Scientist: The target is ferrous iron transport protein A from Gemmatimonas, possibly just one domain of it. The binder is an antibody Fv, with each chain numbered sequentially.

Target: MLTATPVLETPRSLIDIHVGERVAVGAVLFDVVRDHCLSIGIQTGVVMRCECCTSRSVRLRRDDGMQIELDRVYAAFVEVQPLH

Starting antibody, HC then LC: VH: EVQLQESGPSLVKPSQTLSLTCSVTGDSITNNVWSWIRKFPGNKLEYMGYILNEEYTEYHPSLKSRISITRDTSKNQHYLQLSSVTTEDTATYYCANVQLGYWGEGTLVTVSA VL: DIVLTQSPATLSVTPGDSVSLSCRASQSVSNYLHWYQQKSHESPRLLIKYASILMSGIPSRFSGSGSGTDFTLSINSVETEDFGMYFCQQLWSEPSTFGGGTKLEIK

This is the structural model for those sequences.
Amino acid sequence: MLTATPVLETPRSLIDIHVGERVAVGAVLFDVVRDHCLSIGIQTGVVMRCECCTSRSVRLRRDDGMQIELDRVYAAFVEVQPLH
Amino acid sequence: EVQLQESGPSLVKPSQTLSLTCSVTGDSITNNVWSWIRKFPGNKLEYMGYILNEEYTEYHPSLKSRISITRDTSKNQHYLQLSSVTTEDTATYYCANVQLGYWGEGTLVTVSA
Amino acid sequence: DIVLTQSPATLSVTPGDSVSLSCRASQSVSNYLHWYQQKSHESPRLLIKYASILMSGIPSRFSGSGSGTDFTLSINSVETEDFGMYFCQQLWSEPSTFGGGTKLEIK
């Protein structure tokens, strides 16, 4: 089991998470978005916590302390699974 | 619940511009990425493109010279324009989100003289 | 463009039969492969995402497998409601593309 939230919880994108939530990156759709996300430290398996959401971007912090700012439009293509 | 509904003319003459509207209810269009898909006679599906925001769209390469996808956040709508249509553009047109969990009902557009 | 080739084009079966539908990609799409069902006069319905994940509300007789270039949708004991068109789609590389479809029809 990849997470504690399998079929009963619908996977969310990065625009659907709440401040303070810790998530693991699942799928990143399309090569343009995947290349961009990789360049800023986001790829499948990365664990992050949501620090802030604005109308334009999502601010995330990886477990290693790296802070990431991602435009909400790209964030919609980044599927995540919540962690506890 | 998010719902999508296509609207626009069902008949367009060759060389004209096909214009369709997707009306979204149940969520703001700024919270998703919206796409257009069409189904030709013979059941072939084509992913036409999507809009990320006003500064970025992606289009199928075969359509890039004549397609435009735009949105109006105040009306909660997004739009398809396809210029210089021919009878080969006859299809059922669907709007959907990029994850394809939400589909409109589809609207048949016939291109005929 | 990544070409998805579905086979067979038509599959004629009796209710109760078990079937497998094939989707083959011209290059690897990892597991970024979705399966849809479309009945006459309806919008496509997502059955399986990411090759093997069954969507909520889809009967357990449906399952998906495969990765890379070869993918299979399986229906264990076909029911009368299952007849219609089945499409695969890849979302690995732009442009997203669909297979040509498999028609599942009553024998």
């Amino acid at each position: 089991m990849l997470t504690a939230t399998p079929v009963l919880e619908t996977p969310r994108s990065l625009i659907d998470i709440h401040v303070g939530e810790r998530v693991a990156v699942g799928a990143v759709l399309f090569d343009v978005v995947r290349d961009h996300c990789l360049s800023i430290g986001i790829q499948t398996g990365v664990v992050m916590r949501c620090e802030c959401c604005t109308s334009r971007s999502v601010r995330l912090r990886r477990d290693d302390g790296m802070q990431i700012e991602l435009d909400r439009v790209y964030a919609a293509f980044v599927e995540v699974q919540p962690l506890h | 619940e998010v719902q999508l509904q296509e609207s626009g003319p069902s008949l367009v003459k060759p060389s004209q511009t096909l214009s369709l509207t997707c009306s979204v209810t149940g969520d703001s269009i700024t919270n998703n990425v919206w796409s257009w898909i069409r189904k030709f006679p013979g059941n072939k599906l084509e992913y036409m493109g999507y809009i990320l925001n006003e500064e970025y769209t992606e289009y199928h390469p075969s359509l890039k010279s004549r397609i435009s996808i735009t949105r109006d956040t105040s009306k909660n709508q997004h739009y398809l324009q396809l210029s210089s249509v021919t009878t080969e553009d006859t299809a059922t047109y669907y709007c959907a989100n990029v994850q394809l969990g939400y589909w409109g009902e589809g609207t048949l557009v016939t291109v005929s003289a | 463009d990544i070409v998805l080739t579905q086979s067979p084009a038509t599959l004629s079966v009796t209710p109760g039969d078990s079937v497998s539908l094939s989707c083959r990609a011209s290059q690897s799409v990892s597991n970024y492969l979705h399966w849809y069902q479309q009945k006459s006069h309806e919008s496509p319905r997502l059955l399986i995402k990411y090759a093997s994940i069954l969507m909520s509300g889809i009967p357990s007789r449906f399952s998906g497998s495969g990765s890379g270039t070869d993918f299979t949708l399986s229906i264990n004991s076909v029911e009368t409601e299952d007849f219609g068109m089945y499409f695969c789609q890849q979302l690995w590389s732009e442009p997203s593309t669909f297979g040509g479809g498999t028609k599942l029809e009553i024998k």

Colleague: Nobody has measured affinity here: the structures and the binding outcomes alike are computed predictions.

Scientist: Then take the first mutant, HC L to F at position 52. That leucine sits in CDR-H2 and lies against target V73 and F77. Is the interaction with the target likely to be reinforced?

Colleague: No, it is likely undermined, and by a large margin. F52 reaches more of the target, touching V32, V33, V73, Y74 and F77, but the whole pose shifts. HC Y50 loses target F77, LC Y32 loses V28 and LC L91 loses L29, while HC V33, Y56 and Q99 pick up contacts. My inference is that the larger ring fits here only by moving the antibody, at a cost elsewhere. The starting design remains the parent.

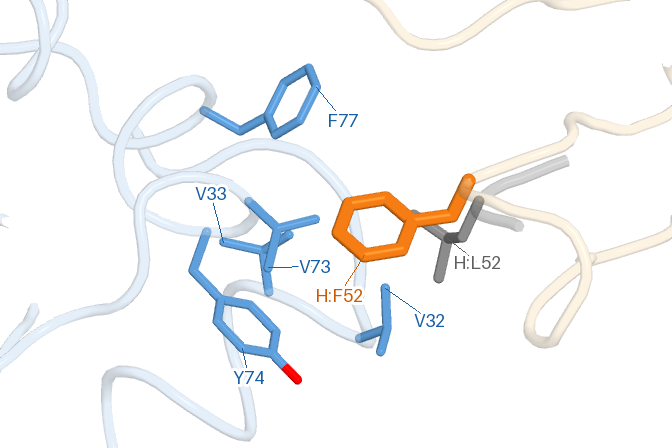
HC L to F at position 52, old side chain gray, new one orange and target V32, V33, V73, Y74 and F77 blue, with the old binder laid onto the new pose. Here and below, any dashes link polar atoms that lie close in one sampled model; the text follows the consensus of the predictions, so the two can differ.

Scientist: Next, LC Y to V at position 32, in CDR-L1. The tyrosine rests on target A27, V28 and L29, and its side chain H-bonds to the backbone of V28. Is this change expected to increase the affinity of the binder for the target?

Colleague: No; a decrease is expected. V32 has only a slight contact with target L29. Valine is smaller and has no hydroxyl, so it probably can't replace either the tyrosine's packing or its H-bond. The parent is unchanged.

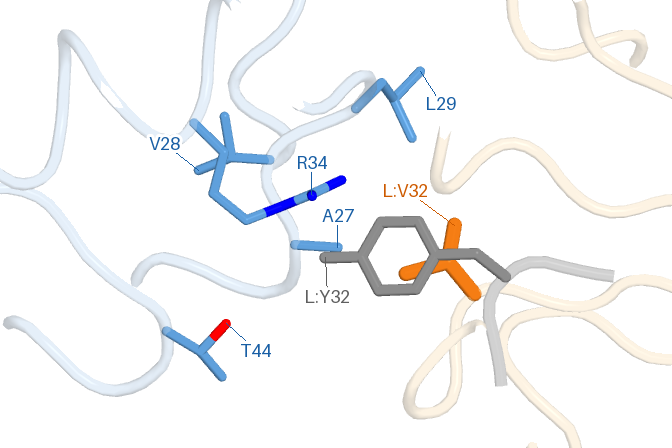
LC Y to V at position 32, with target A27, V28, L29, R34 and T44.

Scientist: LC L to P at position 91, in CDR-L3. The leucine packs against target L29 and F30 and shares a backbone-to-backbone H-bond with F30. Tell me if the change compromises binding.

Colleague: No, binding is predicted to stay intact, about level with the parent. P91 keeps the backbone H-bond and the L29 contact but gives up packing on F30. The pose also shifts, and LC Y50 lets go of target L29. The contacts alone don't explain why this evens out. With no gain, the change isn't carried forward.

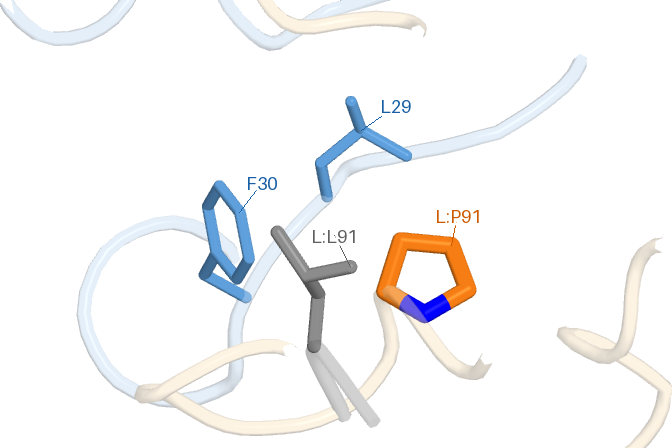
LC L to P at position 91, with target L29 and F30.

Scientist: Now HC V to L at position 33, in CDR-H1, where the valine touches target F77. Is the interaction likely to be reinforced by that?

Colleague: No, likely undermined. L33 still meets target F77 and adds V73, so a count of neighbors would mislead you. Perhaps the extra bulk crowds a spot that suits a smaller side chain, though the contacts don't show it directly. We keep V33.

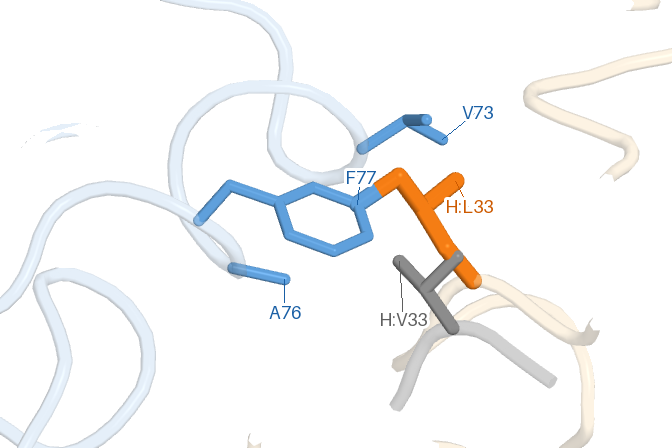
HC V to L at position 33, with target V73, A76 and F77.

Scientist: HC Y to L at position 50, in CDR-H2. This tyrosine sits against two target phenylalanines, F30 and F77. Is an increase in affinity expected?

Colleague: No; a large decrease is expected. The model can't place this mutant on the target with confidence, so there are no new contacts to read. Leucine is greasy but has no aromatic ring, and that ring may be what suits F30 and F77. The parent stands.

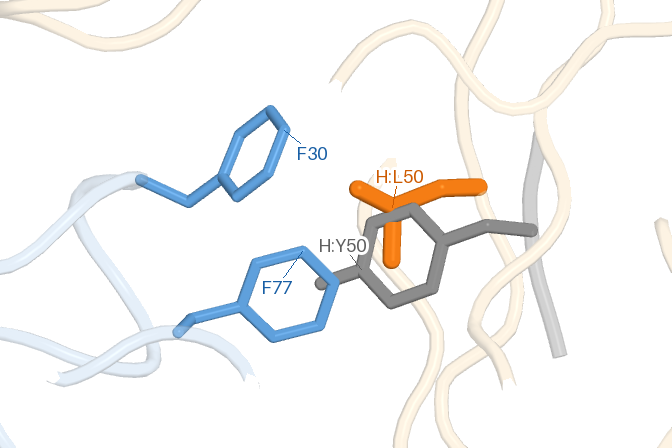
HC Y to L at position 50, with target F30 and F77.

Scientist: Back to LC position 91, this time L to Y. The parent's leucine still has its packing on target L29 and F30 and its backbone H-bond with F30. Does the change compromise binding?

Colleague: Yes, binding is predicted to be compromised. Y91 keeps L29 and the backbone H-bond but loses its packing on F30. Elsewhere, HC Y102 gains target T10 and LC Y32 gains R34, while LC Y50 no longer packs on E79. Tyrosine is bulkier than leucine and carries a polar hydroxyl, which may suit this greasy patch less well. L91 stays.

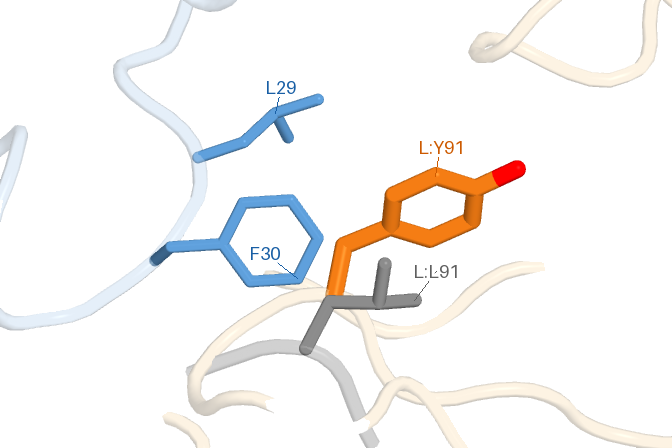
LC L to Y at position 91, with target L29 and F30.

Scientist: A triple mutant: HC N to L at position 53, LC Y to G at position 32 and LC L to Y at position 91. In the parent, HC N53 only grazes target V73. LC Y32 covers A27, V28 and L29 and H-bonds to V28, and LC L91 holds L29 and F30. Is the interaction likely to be reinforced?

Colleague: No, likely undermined, and badly. HC L53 now packs against target R72, and LC Y91 keeps L29, F30 and the backbone H-bond, but LC G32 has no lasting contact and the pose shifts. Glycine has no side chain to do the tyrosine's work, which probably contributes. Y32V and L91Y each looked harmful alone; N53L hasn't been tested alone, so its share is unknown. None of the three is kept.

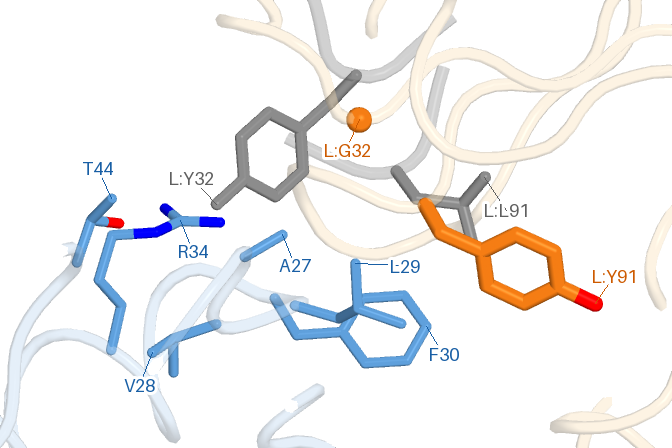
LC Y to G at position 32 and L to Y at position 91, with target A27, V28, L29, F30, R34 and T44.

Scientist: HC Y to D at position 56, in CDR-H2. The tyrosine makes only a marginal contact with target V32. Is this change expected to increase affinity?

Colleague: No; a large decrease is expected, and again no reliable placement on the target emerges. So slight a contact doesn't explain so big a loss. One possibility is that a small, charged aspartate is a poor swap for an aromatic ring near a nonpolar valine. The parent keeps Y56.

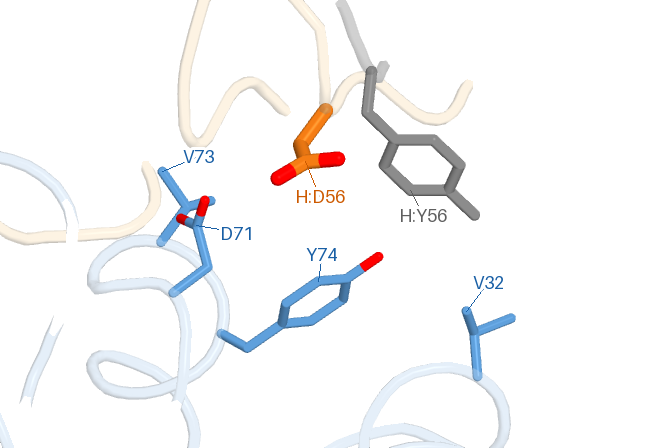
HC Y to D at position 56, with the mutant laid onto the parent's pose and target V32, D71, V73 and Y74 drawn.

Scientist: HC G to P at position 101, in CDR-H3. The glycine has no steady contact with the target. Tell me if the change compromises binding.

Colleague: It doesn't; it is predicted to strengthen it. P101 settles against target L8. Proline offers a nonpolar surface that glycine lacks, which plausibly suits a leucine. This mutant becomes the parent, so everything from here on carries P101.

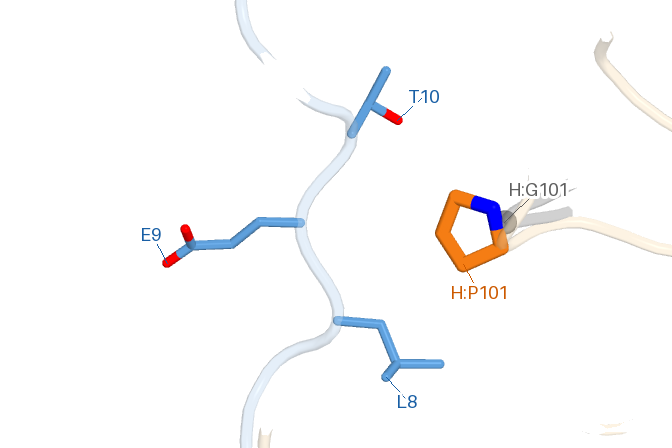
HC G to P at position 101, with the old binder laid onto the new pose and target L8, E9 and T10 drawn.

Scientist: On that parent, LC W to V at position 92, in CDR-L3. The tryptophan packs over target R34, and its backbone H-bonds to both D31 and R34. Is the interaction likely to be reinforced?

Colleague: No, likely undermined, by a wide margin. V92 keeps the backbone H-bond with target D31 but loses both contacts with R34. LC S96 also drops F30, while LC I53 gains L8. Valine is probably too small to cover the arginine as the broad aromatic tryptophan does. W92 stays in the parent.

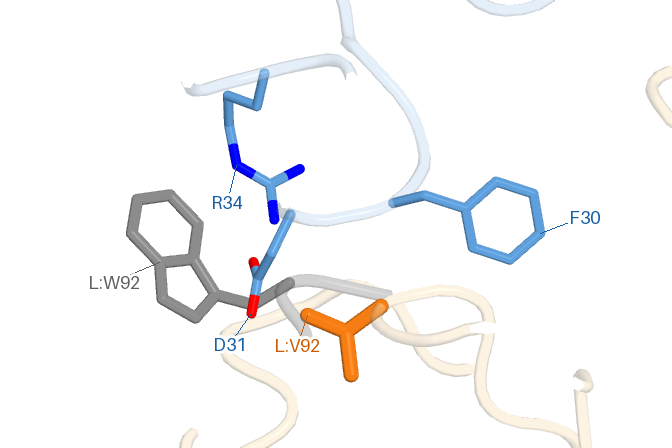
LC W to V at position 92, with target F30, D31 and R34.

Scientist: LC Y to R at position 50, in CDR-L2. The tyrosine packs on target A27, L29 and E79 and also H-bonds to E79. Is an increase in affinity expected?

Colleague: No; a decrease is expected. R50 does form a salt bridge with target E79, and it still touches A27, but the L29 contact is gone. HC V33 gains A76. The new charge pairing may not repay the lost aromatic packing. The parent keeps its tyrosine.

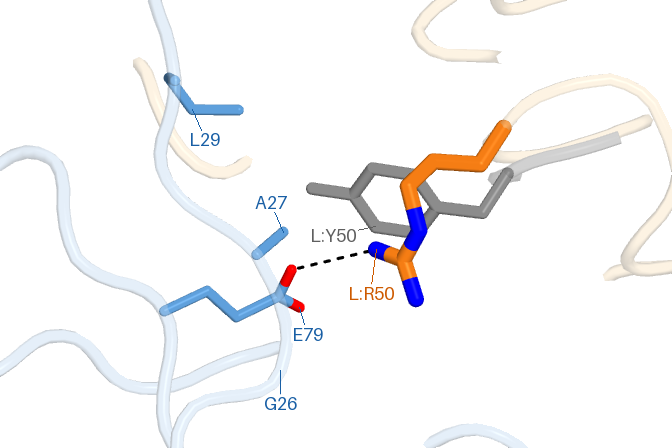
LC Y to R at position 50, with target G26, A27, L29 and E79.

Scientist: Another triple: HC L to F at position 52, HC Q to R at position 99 and LC E to L at position 94. In the current parent, HC L52 touches target V73. HC Q99, in CDR-H3, packs on P11 and its side chain H-bonds to the backbone of A76. LC E94, in CDR-L3, lies against F30. Does this compromise binding?

Colleague: It doesn't; binding is predicted to be stronger. HC F52 still meets target V73. HC R99 H-bonds to the backbone of P11 and A76 and forms a salt bridge with D16. LC L94 stays on F30 and adds an H-bond from its own backbone to D31, and LC S56 gains P6. The positive arginine suits the negative D16, a likely contributor, but the three changes can't be credited separately. L52F alone looked very poor in the starting design, so its effect may depend on its surroundings. All three go into the new parent.

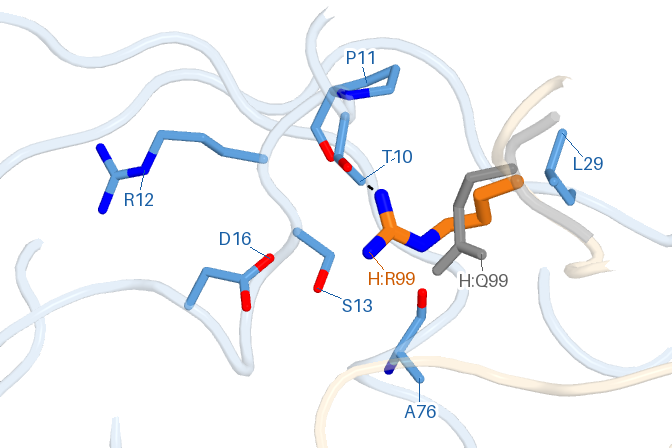
HC Q to R at position 99, with target T10, P11, R12, S13, D16, L29 and A76.

Scientist: HC L to M at position 100, in CDR-H3, where the leucine packs on target T10. Is the interaction likely to be reinforced?

Colleague: No, it is likely left as is. M100 makes only slight contact with target T10 and P11, and LC S56 loses P6. Methionine is nonpolar and similar in size to leucine, so a small effect is reasonable. The parent keeps L100.

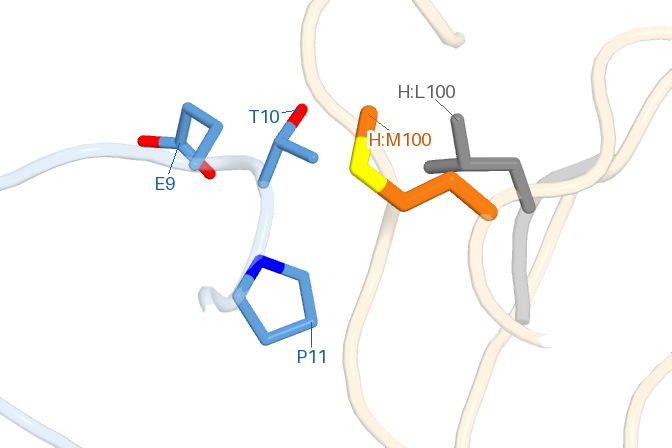
HC L to M at position 100, with target E9, T10 and P11.

Scientist: Three at once: HC V to F at position 33, LC L to F at position 91 and LC S to D at position 93. HC V33 is on target F77, LC L91 holds L29 and F30, and LC S93 lightly touches F30 and D31. Is this expected to increase affinity?

Colleague: No; a large decrease is expected, with no dependable pose to read contacts from. D93 would bring a negative charge near the target's own negative D31, which may hurt. Still, the changes came together, so the blame can't be divided. The parent is untouched.

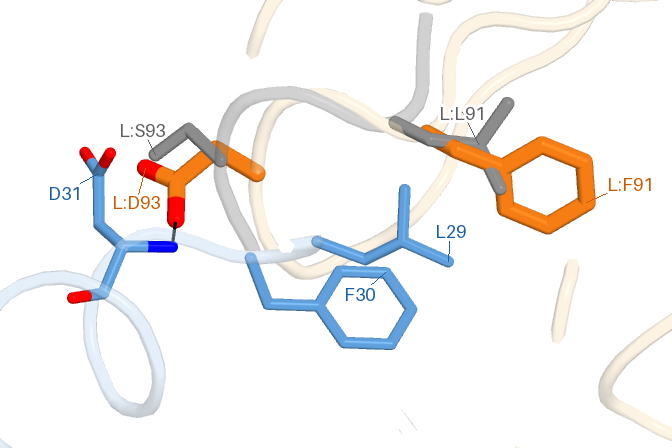
LC L to F at position 91 and S to D at position 93, with target L29, F30 and D31.

Scientist: HC E to Q at position 55, in CDR-H2. The glutamate has a faint contact with target R56. Tell me if losing that charge compromises binding.

Colleague: No, binding is predicted to be intact. Q55 has no steady contact with the target, and LC S56 loses P6. The glutamate's contact was so slight that there was probably little to lose. E55 remains in the parent.

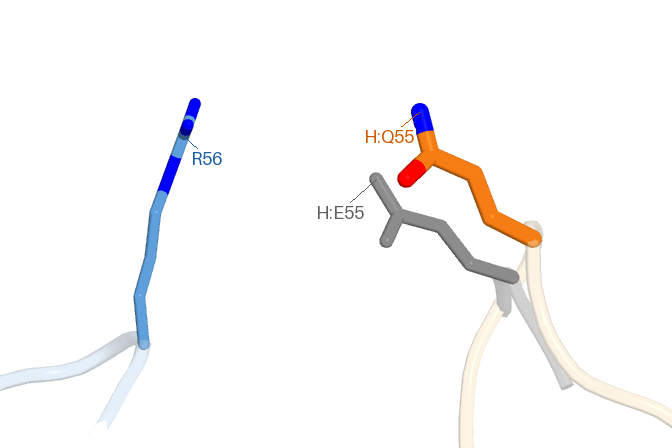
HC E to Q at position 55, with target R56.

Scientist: HC T to S at position 30, HC Y to L at position 102 and LC L to F at position 91, together. HC T30 just brushes target R72, HC Y102 just brushes L8 and T10, and LC L91 has its usual hold on L29 and F30. Is the interaction likely to be reinforced?

Colleague: No, likely undermined. HC S30 and L102 have no steady contact. LC F91 keeps its packing and backbone H-bond with target F30 but loses L29. HC R99 also loses its H-bond to A76, and LC S56 loses P6. The missing R99 H-bond may matter, but the three changes can't be separated. The parent carries on.

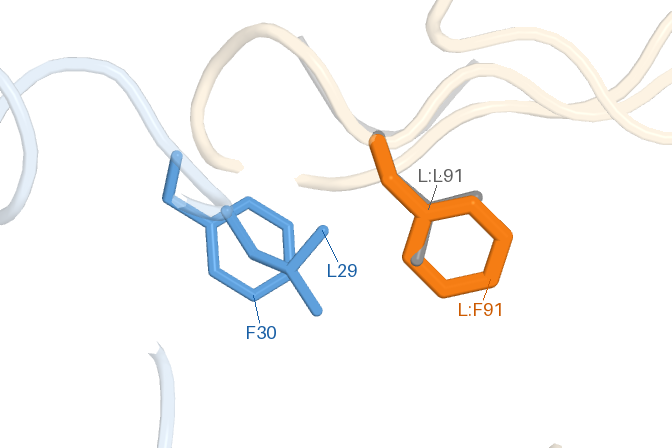
LC L to F at position 91, with target L29 and F30.

Scientist: HC position 100 again, now L to K. The parent's leucine packs on target T10. Is an increase in affinity expected?

Colleague: Yes, an increase is expected. K100 still packs on target T10, so its own contact hardly changes. The gains are nearby: HC N31 reaches I15 and H-bonds to R72, and HC R99 packs on E79, while LC S56 loses P6. Why lysine would bring those gains isn't clear from the contacts. This mutant becomes the parent.

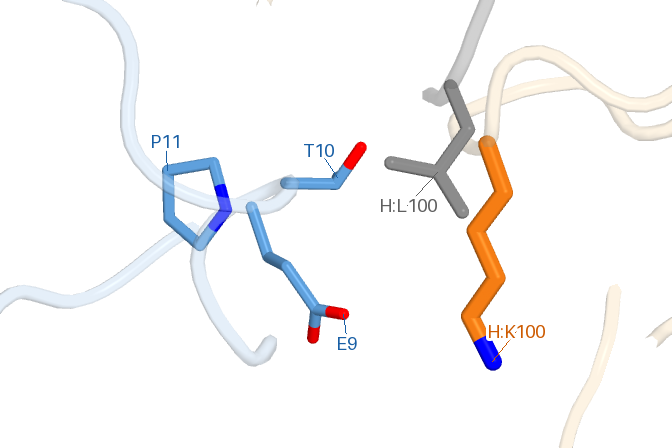
HC L to K at position 100, with target E9, T10 and P11.

Scientist: Which design is the best overall, then?

Colleague: That last one. It carries HC F52, R99, K100 and P101 and LC L94, and it is predicted to bind far better than the starting design.

Best design, HC then LC: VH: EVQLQESGPSLVKPSQTLSLTCSVTGDSITNNVWSWIRKFPGNKLEYMGYIFNEEYTEYHPSLKSRISITRDTSKNQHYLQLSSVTTEDTATYYCANVRKPYWGEGTLVTVSA VL: DIVLTQSPATLSVTPGDSVSLSCRASQSVSNYLHWYQQKSHESPRLLIKYASILMSGIPSRFSGSGSGTDFTLSINSVETEDFGMYFCQQLWSLPSTFGGGTKLEIK

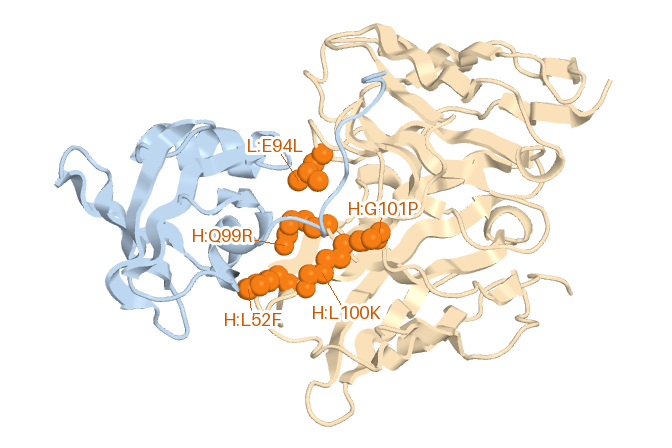
The whole complex, target pale blue and binder pale orange, with the side chains that differ from the start as orange spheres.

Scientist: So what does this target want from a binder?

Colleague: The predictions favor an aromatic and greasy core with charges placed at its edge. On the LC, they favor tyrosine at 32 and 50, against target A27 and L29, and tryptophan at 92, over R34. Each smaller or charged replacement tried there scored as a loss. Position 91 suits leucine: proline was neutral, tyrosine harmful, and phenylalanine appeared only in losing combinations.

On the HC, tyrosine at 50 serves target F30 and F77, and 33 is better kept as small as valine. Keep tyrosine at 56 rather than aspartate. Proline at 101 meets L8, and lysine at 100 helps where methionine changes little.

Arginine at HC 99 sits well near the target's acidic D16 and E79, and leucine at LC 94 sits well on F30. Both arrived with HC F52, so their separate worth is unproven, and F52 alone was a large setback in the starting design.

What to avoid is trimming the aromatics, adding bulk at HC 33, and trading packing for a salt bridge at LC 50. Be wary, too, of a negative charge beside target D31, though that was tried only in combination. And don't judge a change by its new contacts alone: HC L33 and the first F52 both gained some and were still predicted to bind worse.